Changing a nanobody against ribosomal protein bS20

The target was small ribosomal subunit protein bS20 from unclassified Spirochaetota.

Target sequence: MANIKSQIKRNRQNEKRREKNSQIKSSIRTASKKVIQAAESKENPDQLKDLLVRLIKTVDKAAAGRVIHKKTAARKKSRLAKRVNAALQSRS

Starting nanobody, numbered sequentially along the chain: DVQLVESGGGLVQPGGSLRLSCAASESIAGILLLAWYRQGPGEQRELVAVIFPGGGVTYADSVKGRFTISRDNAKNMVYLLMSNLRPEDTAVYYCNRLHVGPWGQGTQVTVSS

Predicted structure:
Amino acid sequence: MANIKSQIKRNRQNEKRREKNSQIKSSIRTASKKVIQAAESKENPDQLKDLLVRLIKTVDKAAAGRVIHKKTAARKKSRLAKRVNAALQSRS
Amino acid sequence: DVQLVESGGGLVQPGGSLRLSCAASESIAGILLLAWYRQGPGEQRELVAVIFPGGGVTYADSVKGRFTISRDNAKNMVYLLMSNLRPEDTAVYYCNRLHVGPWGQGTQVTVSS
């Protein structure tokens, strides 16, 4: 028979996990926004490429931790890589 | 769809060099980005280097100045030249497309005295 202490502990752990996952998803959105903004503003190509690498690392870590599905991670990387490549080609 | 096969790993002393190769089963000219990843013992797979279709490259901070990624579209090859190797570079190295595809078997690089 489960006791009240066990239920409280499980609820506390679930809340911590949900908050951590939300923070990770938020960091993906922030990294994505930085890539898009840098691509649109025609900033330094080296900085744009570095921002894409940071996004890829963030997305891969989230997929490895099952915060997002690996297909979602692959799609996000592909979309932003296409955006970055187009921005780099338009500057040449 | 495109199979990527890694090779060129081995045992090397600290400060040594290795060149990894990635052979593609089909033309890579249409592939948007190609990348090297690595996975050390007990660690998650991490991005090492990226090469864009136009030849632009970028690296993880931990390998900048020591590793060079290149591609040869005519030969359907991607390379990773590793110099000044450290024990921390010990890992299985994988070549992959950023947006799609299963991982290959990888190639083991061991940096040890």

All structures and effects on binding described here came from computation, and none was measured in the laboratory.

The first mutant changed the nanobody's proline 53 to arginine in CDR2 and histidine 99 to aspartate in CDR3. Pro53 had only grazed target Asn85, while His99 lay against target Ser78. Predicted binding was essentially unchanged, so the starting design remained the template, the best design so far and the base for the next change. Both new residues kept the old contacts, although binder Phe52 lost touch with target Leu88. Neither new charge appeared to find a partner.

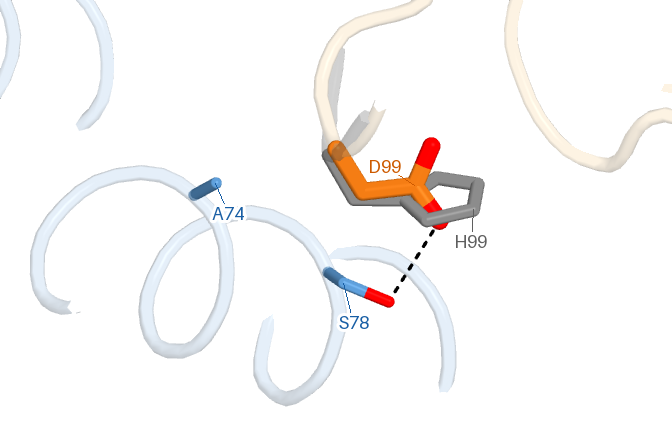
Histidine 99 to aspartate, with the old side chain in gray, the new one in orange, and target Ala74 and Ser78 in blue. These views use one predicted model apiece and draw its polar contacts as dashes; only those that persist from model to model count as bonds in the text.

The next mutant combined phenylalanine 52 to lysine with glycine 56 to tryptophan, both in CDR2. Phe52 had rested against target Lys49, Leu52 and Leu88, and Gly56 had just reached Lys49. Predicted binding was weaker, and the pair was dropped. The mutant could not be placed reliably on the target. A charge beside two leucines or a bulky ring replacing glycine could each have been responsible.

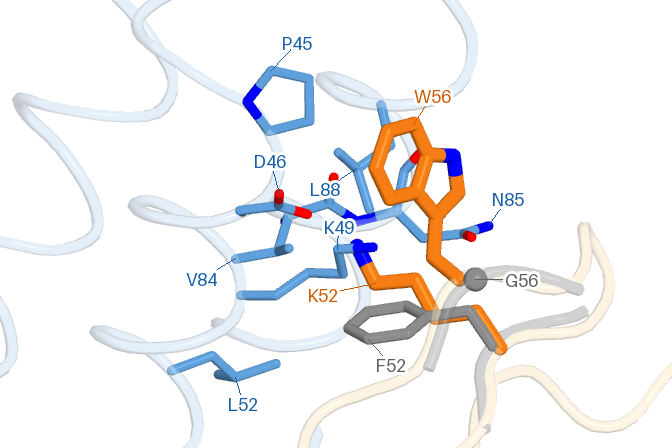
Phenylalanine 52 to lysine and glycine 56 to tryptophan, laid onto the template's pose, with target Lys49, Leu52, Leu88 and their neighbors.

Leucine 32 to methionine in CDR1 was then paired with valine 50 to glutamine in CDR2. On the target, Leu32 had touched Ala81, Lys82 and Asn85, and Val50 had touched Val53. The modelled interface deteriorated, and the template stayed. No dependable arrangement of the complex emerged. Polar glutamine may have suited the target's valine poorly, but its effect could not be separated from that of methionine.

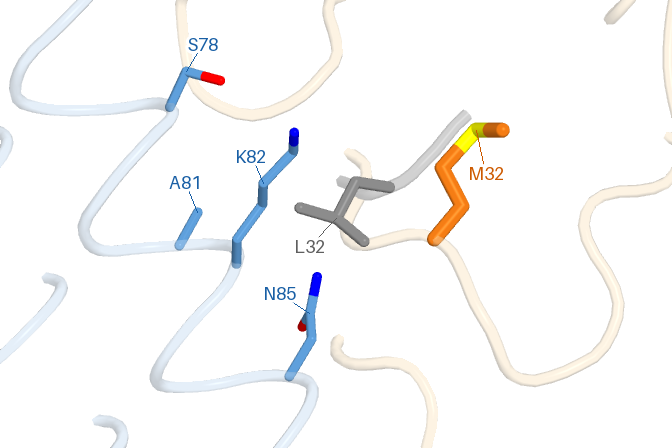
Leucine 32 to methionine beside target Ser78, Ala81, Lys82 and Asn85.

A single change, valine 50 to proline, again replaced the residue facing target Val53. This reduced predicted binding and was not kept. The binding position was too uncertain to give contacts. Proline restricts the backbone and lacks an amide hydrogen, so it may have disturbed the strand leading into the CDR2 loop.

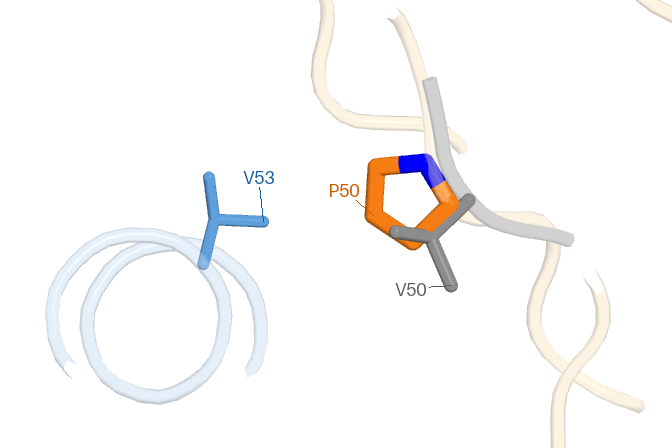
Valine 50 to proline beside target Val53.

Further along CDR2 came threonine 58 to alanine. Thr58 had made a hydrogen bond to target Asp50 and leaned on target Val53. Predicted binding was much stronger, and this mutant became the template. Ala58 settled against target Lys49. Binder Phe52 gained contact with target Asn85 and binder Leu98 with target Lys77, while binder His99 left target Ser78. The smaller side chain probably let the nanobody seat better on the target's helices, which outweighed the lost hydrogen bond.

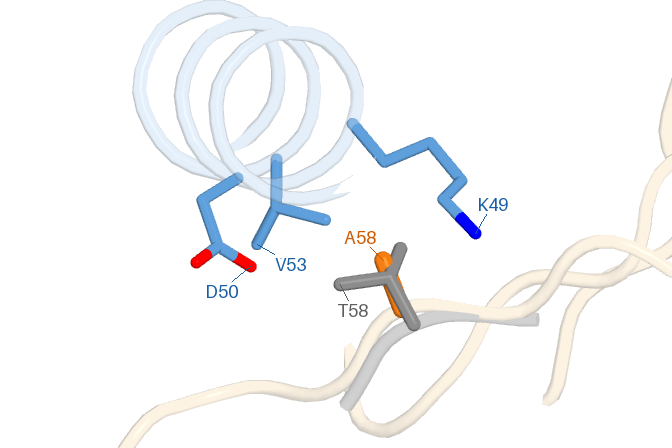
Threonine 58 to alanine with target Lys49, Asp50 and Val53.

The neighboring change, valine 57 to alanine, replaced a CDR2 residue that had only brushed target Lys49. The modelled interface improved, and Ala57 joined Ala58 in the template. The backbone of Ala57 now formed a hydrogen bond to Lys49, although framework Gln44 lost its contact with target Ala64. Valine branches right next to the backbone, and removing that branch may have helped the main chain approach the lysine.

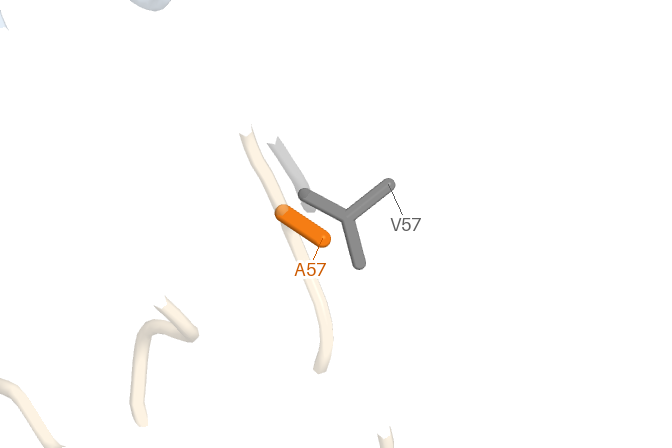
Valine 57 to alanine, with no target residue near enough to be drawn.

Alanine 58 to leucine enlarged the side chain that sat against target Lys49. Predicted binding was far weaker, so alanine stayed. Leu58 touched target Lys49, Leu52 and Val53, but binder Leu32, Leu47 and Phe52 lost contact with target Asn85, Val53 and Leu52, respectively. Binder Asp61 also came near target Asp50, another negative charge. The added bulk seemed to buy local contact at the expense of the wider fit.

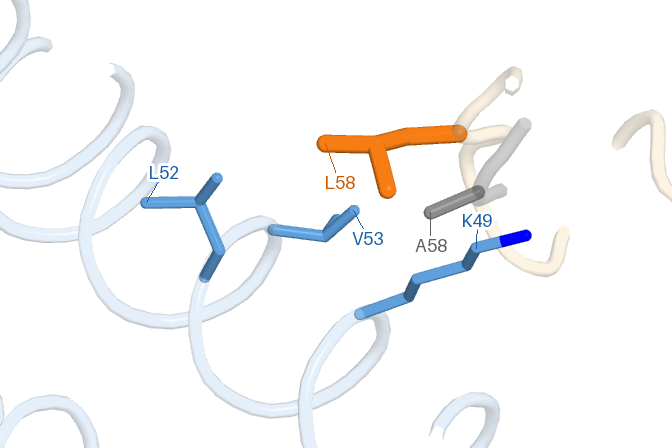
Alanine 58 to leucine with target Lys49, Leu52 and Val53.

Alanine 58 to arginine replaced the same methyl group beside target Lys49 with a long, positive side chain. The modelled interface deteriorated sharply, and the change was discarded. Arg58 formed salt bridges with target Asp46 and Asp50, hydrogen bonded to the Asp46 backbone, and lay along Lys49, Asp50 and Val53. Meanwhile, framework Leu47 came away from target Val53, Ile56 and Lys57. Even well-matched charges apparently could not make up for displacing that largely nonpolar packing.

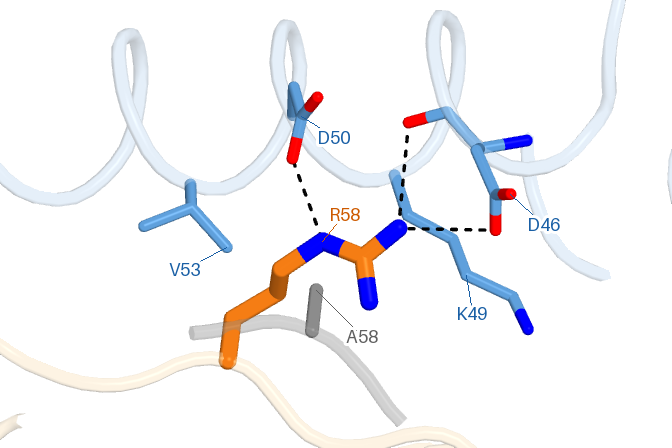
Alanine 58 to arginine with target Asp46, Lys49, Asp50 and Val53.

Next came phenylalanine 52 to glutamate. In this template, the ring touched target Lys49, Leu52, Val84, Asn85 and Leu88. Predicted binding was greatly reduced, and Phe52 was retained. The mutant had no well-defined position on the target. A carboxylate is costly to remove from water, and this mostly hydrophobic patch probably offered little in return, despite the nearby lysine.

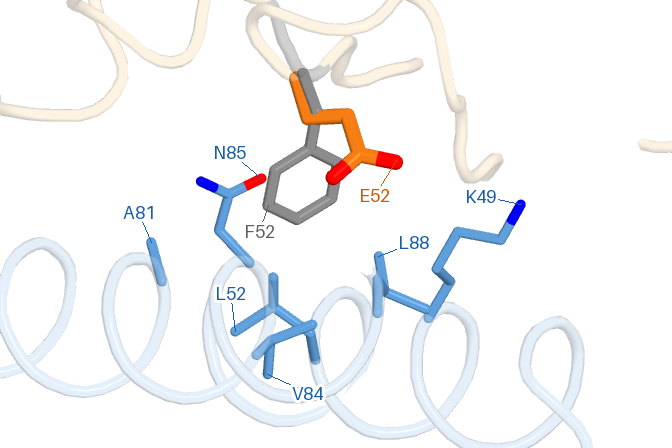
Phenylalanine 52 to glutamate, laid onto the template's pose, with target Lys49, Leu52, Val84, Asn85 and Leu88.

Phenylalanine 52 to methionine offered the same patch a flexible, nonpolar side chain. Here too predicted binding was much weaker, and the template stood. Met52 kept only target Lys49 and Leu88. Binder Val100 gained contact with target Ala74, but binder Leu32 and Leu47 lost target Ala81 and Lys57, respectively. Hydrophobicity alone seemed insufficient, and the broad, rigid ring was probably needed to span the patch.

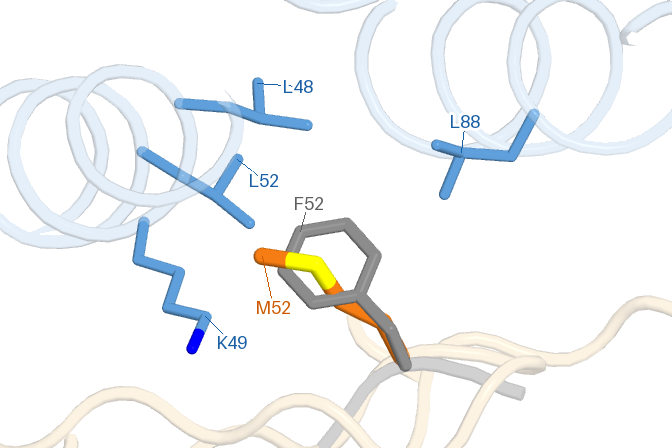
Phenylalanine 52 to methionine, with the old binder laid onto the new pose, beside target Leu48, Lys49, Leu52 and Leu88.

Glycine 56 to leucine added a side chain where CDR2 had made only glancing contact with target Lys49. Predicted binding stayed about the same, and the change was not carried forward. Leu56 reached target Leu88, but binder Phe52 lost that contact. Binder His99 met target Asp60, while binder Asp61 drew close to the like-charged target Asp50. The gains and losses plausibly cancelled.

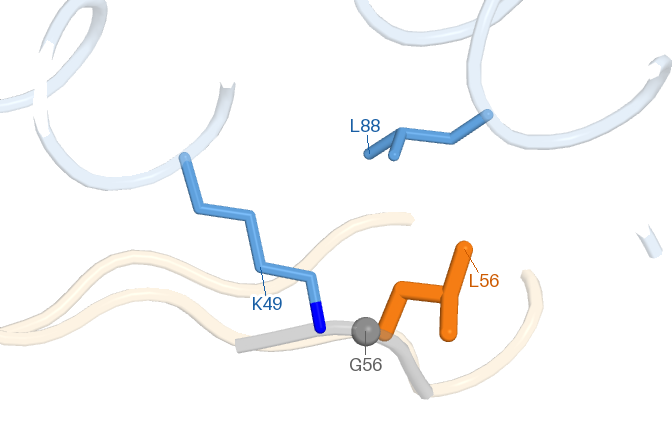
Glycine 56 to leucine with target Lys49 and Leu88.

Alanine 57 to glutamate and alanine 58 to phenylalanine were made together. Both alanines had engaged target Lys49, the first by a backbone hydrogen bond and the second by packing. Predicted binding fell steeply, and both alanines stayed. No trustworthy structure of the complex was obtained. Crowding at position 58 would fit the leucine and arginine results, though glutamate may also have contributed.

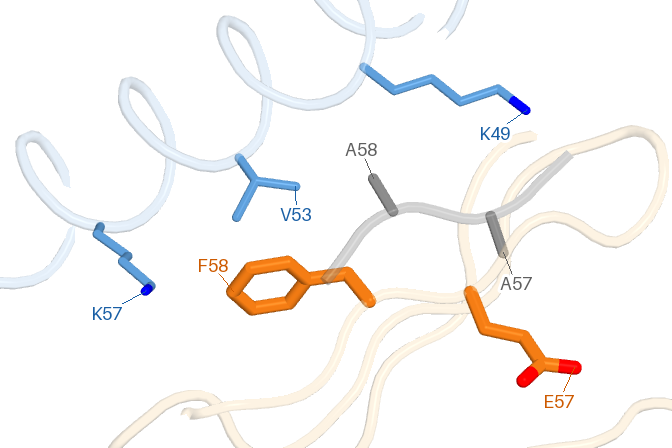
Alanine 57 to glutamate and alanine 58 to phenylalanine with target Lys49, Val53 and Lys57.

Another mutant joined phenylalanine 52 to isoleucine with alanine 57 to serine. The ring had covered the patch around target Leu52 and Leu88, and the Ala57 backbone had bonded to target Lys49. The result was weaker predicted binding, and neither change was kept. Ser57 preserved the backbone bond and binder Val100 gained target Ala74, but Ile52 touched only target Leu52. Poorer coverage of the patch was the likelier cause, although serine was not tested alone.

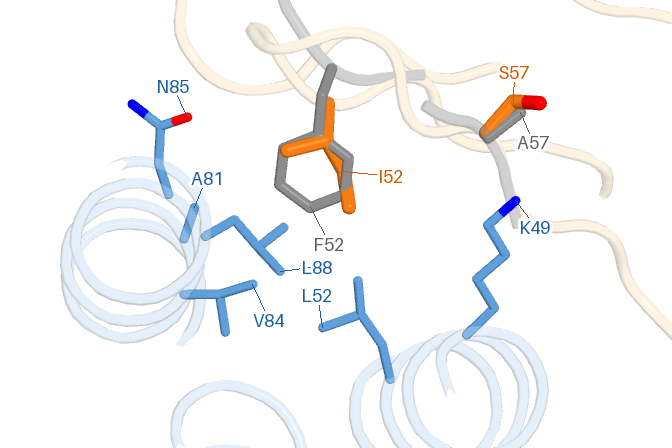
Phenylalanine 52 to isoleucine and alanine 57 to serine with target Lys49, Leu52, Val84, Asn85 and Leu88.

Glycine 56 to serine in CDR2 was combined with leucine 98 to isoleucine in CDR3. Gly56 had scarcely met target Lys49, while Leu98 had touched target Ile56 and Lys77 and made a backbone hydrogen bond to the latter. Predicted binding improved, and both changes entered the template. Ser56 formed a hydrogen bond to Lys49, and Ile98 kept its interactions with Lys77 but no longer reached Ile56. A small hydroxyl-bearing residue plausibly suited the lysine, but the gain could be assigned only to the pair.

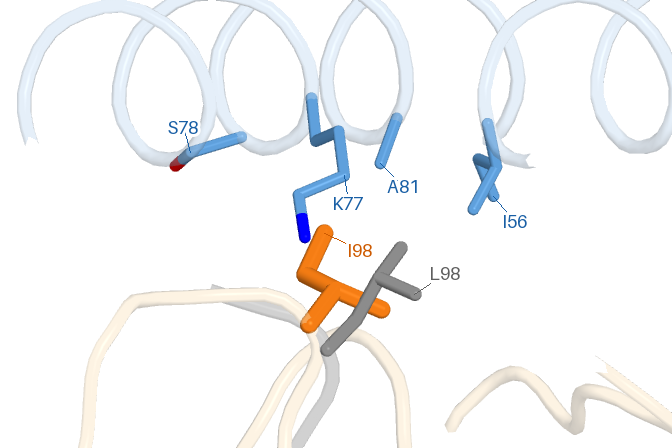
Leucine 98 to isoleucine with target Ile56, Lys77, Ser78 and Ala81.

Valine 100 to glycine removed a CDR3 side chain that had rested on target Ala74. There was no appreciable difference in predicted binding, and the template kept valine. Gly100 made no consistent contact, but binder His99 moved against Ala74, which may have compensated.

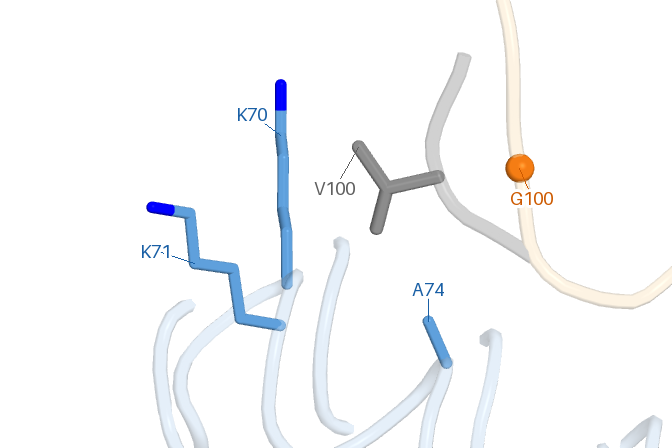
Valine 100 to glycine with target Lys70, Lys71 and Ala74.

Alanine 57 to isoleucine altered the CDR2 residue whose backbone bonded to target Lys49. The modelled interface deteriorated, so Ala57 remained. Ile57 still made that bond, but neighboring Ser56 lost its own hydrogen bond to Lys49. Like the original valine, isoleucine branches beside the backbone, and it may have made the loop fit less well around the lysine.

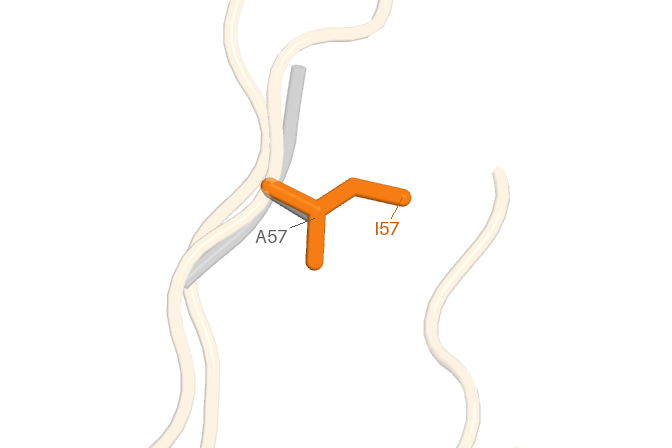
Alanine 57 to isoleucine, with no target residue within drawing range.

Phenylalanine 52 to glycine removed the side chain that now lay against target Leu52, Val84, Asn85 and Leu88. Predicted binding was far weaker, and the change was rejected. The nanobody's placement became uncertain. Glycine presumably left the hydrophobic patch uncovered and may also have loosened CDR2.

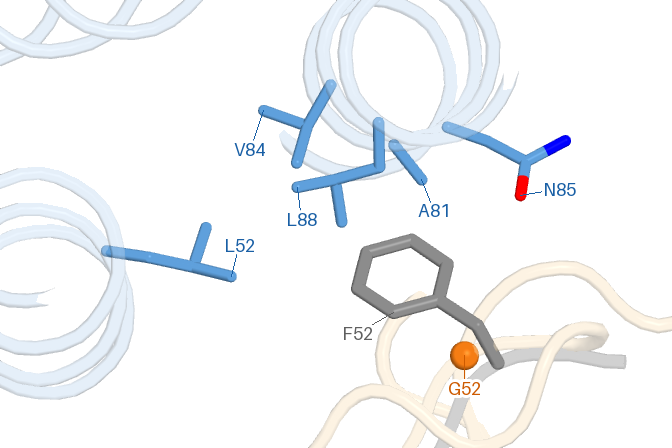
Phenylalanine 52 to glycine with target Leu52, Ala81, Val84, Asn85 and Leu88.

The best design overall carried glycine 56 to serine, valine 57 to alanine, threonine 58 to alanine and leucine 98 to isoleucine. Its predicted binding was much stronger than that of the starting nanobody, and its interface was modelled with confidence.

Final sequence: DVQLVESGGGLVQPGGSLRLSCAASESIAGILLLAWYRQGPGEQRELVAVIFPGGSAAYADSVKGRFTISRDNAKNMVYLLMSNLRPEDTAVYYCNRIHVGPWGQGTQVTVSS

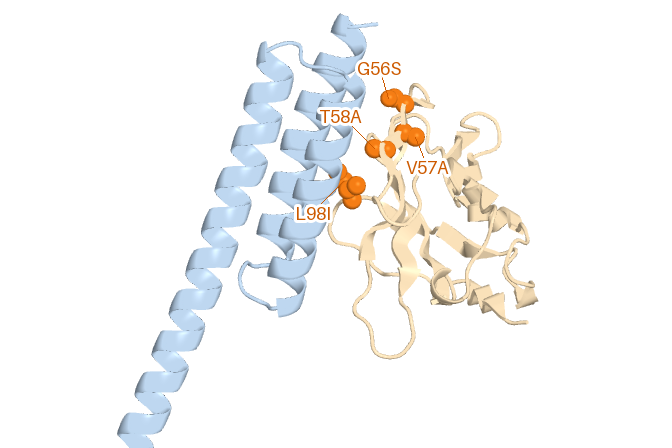
The whole final complex, with the target in pale blue, the binder in pale orange, and the side chains that differ from the start as orange spheres.

Against this helical surface, the predictions favored an aromatic anchor with small residues further along CDR2. Binder Phe52 covered target Leu52, Val84, Asn85 and Leu88, and no mutant that replaced it did as well. Alanine was preferred at binder positions 57 and 58, where it engaged target Lys49 and, at 58, gave the largest gain. Position 56 was more tolerant, and serine there added a hydrogen bond to the same lysine in a favorable pairing with Ile98.

Elsewhere in the modelled complex, nonpolar Leu32 and Leu33 of CDR1 met the target around Ala81, and framework Leu47 covered target Val53, Ile56 and Lys57. In CDR3, Ile98 held target Lys77, while the Val100 side chain appeared dispensable. The framework also supplied polar contacts, none of them tested by a change: Tyr37 hydrogen bonded to target Asp60, and Glu46 and Lys64 formed salt bridges with target Lys57 and Asp50, respectively.

The predictions disfavored losing the ring at binder position 52, proline at 50, branching next to the backbone at 57, and bulk at 58, even when the larger residue brought new packing or salt bridges of its own.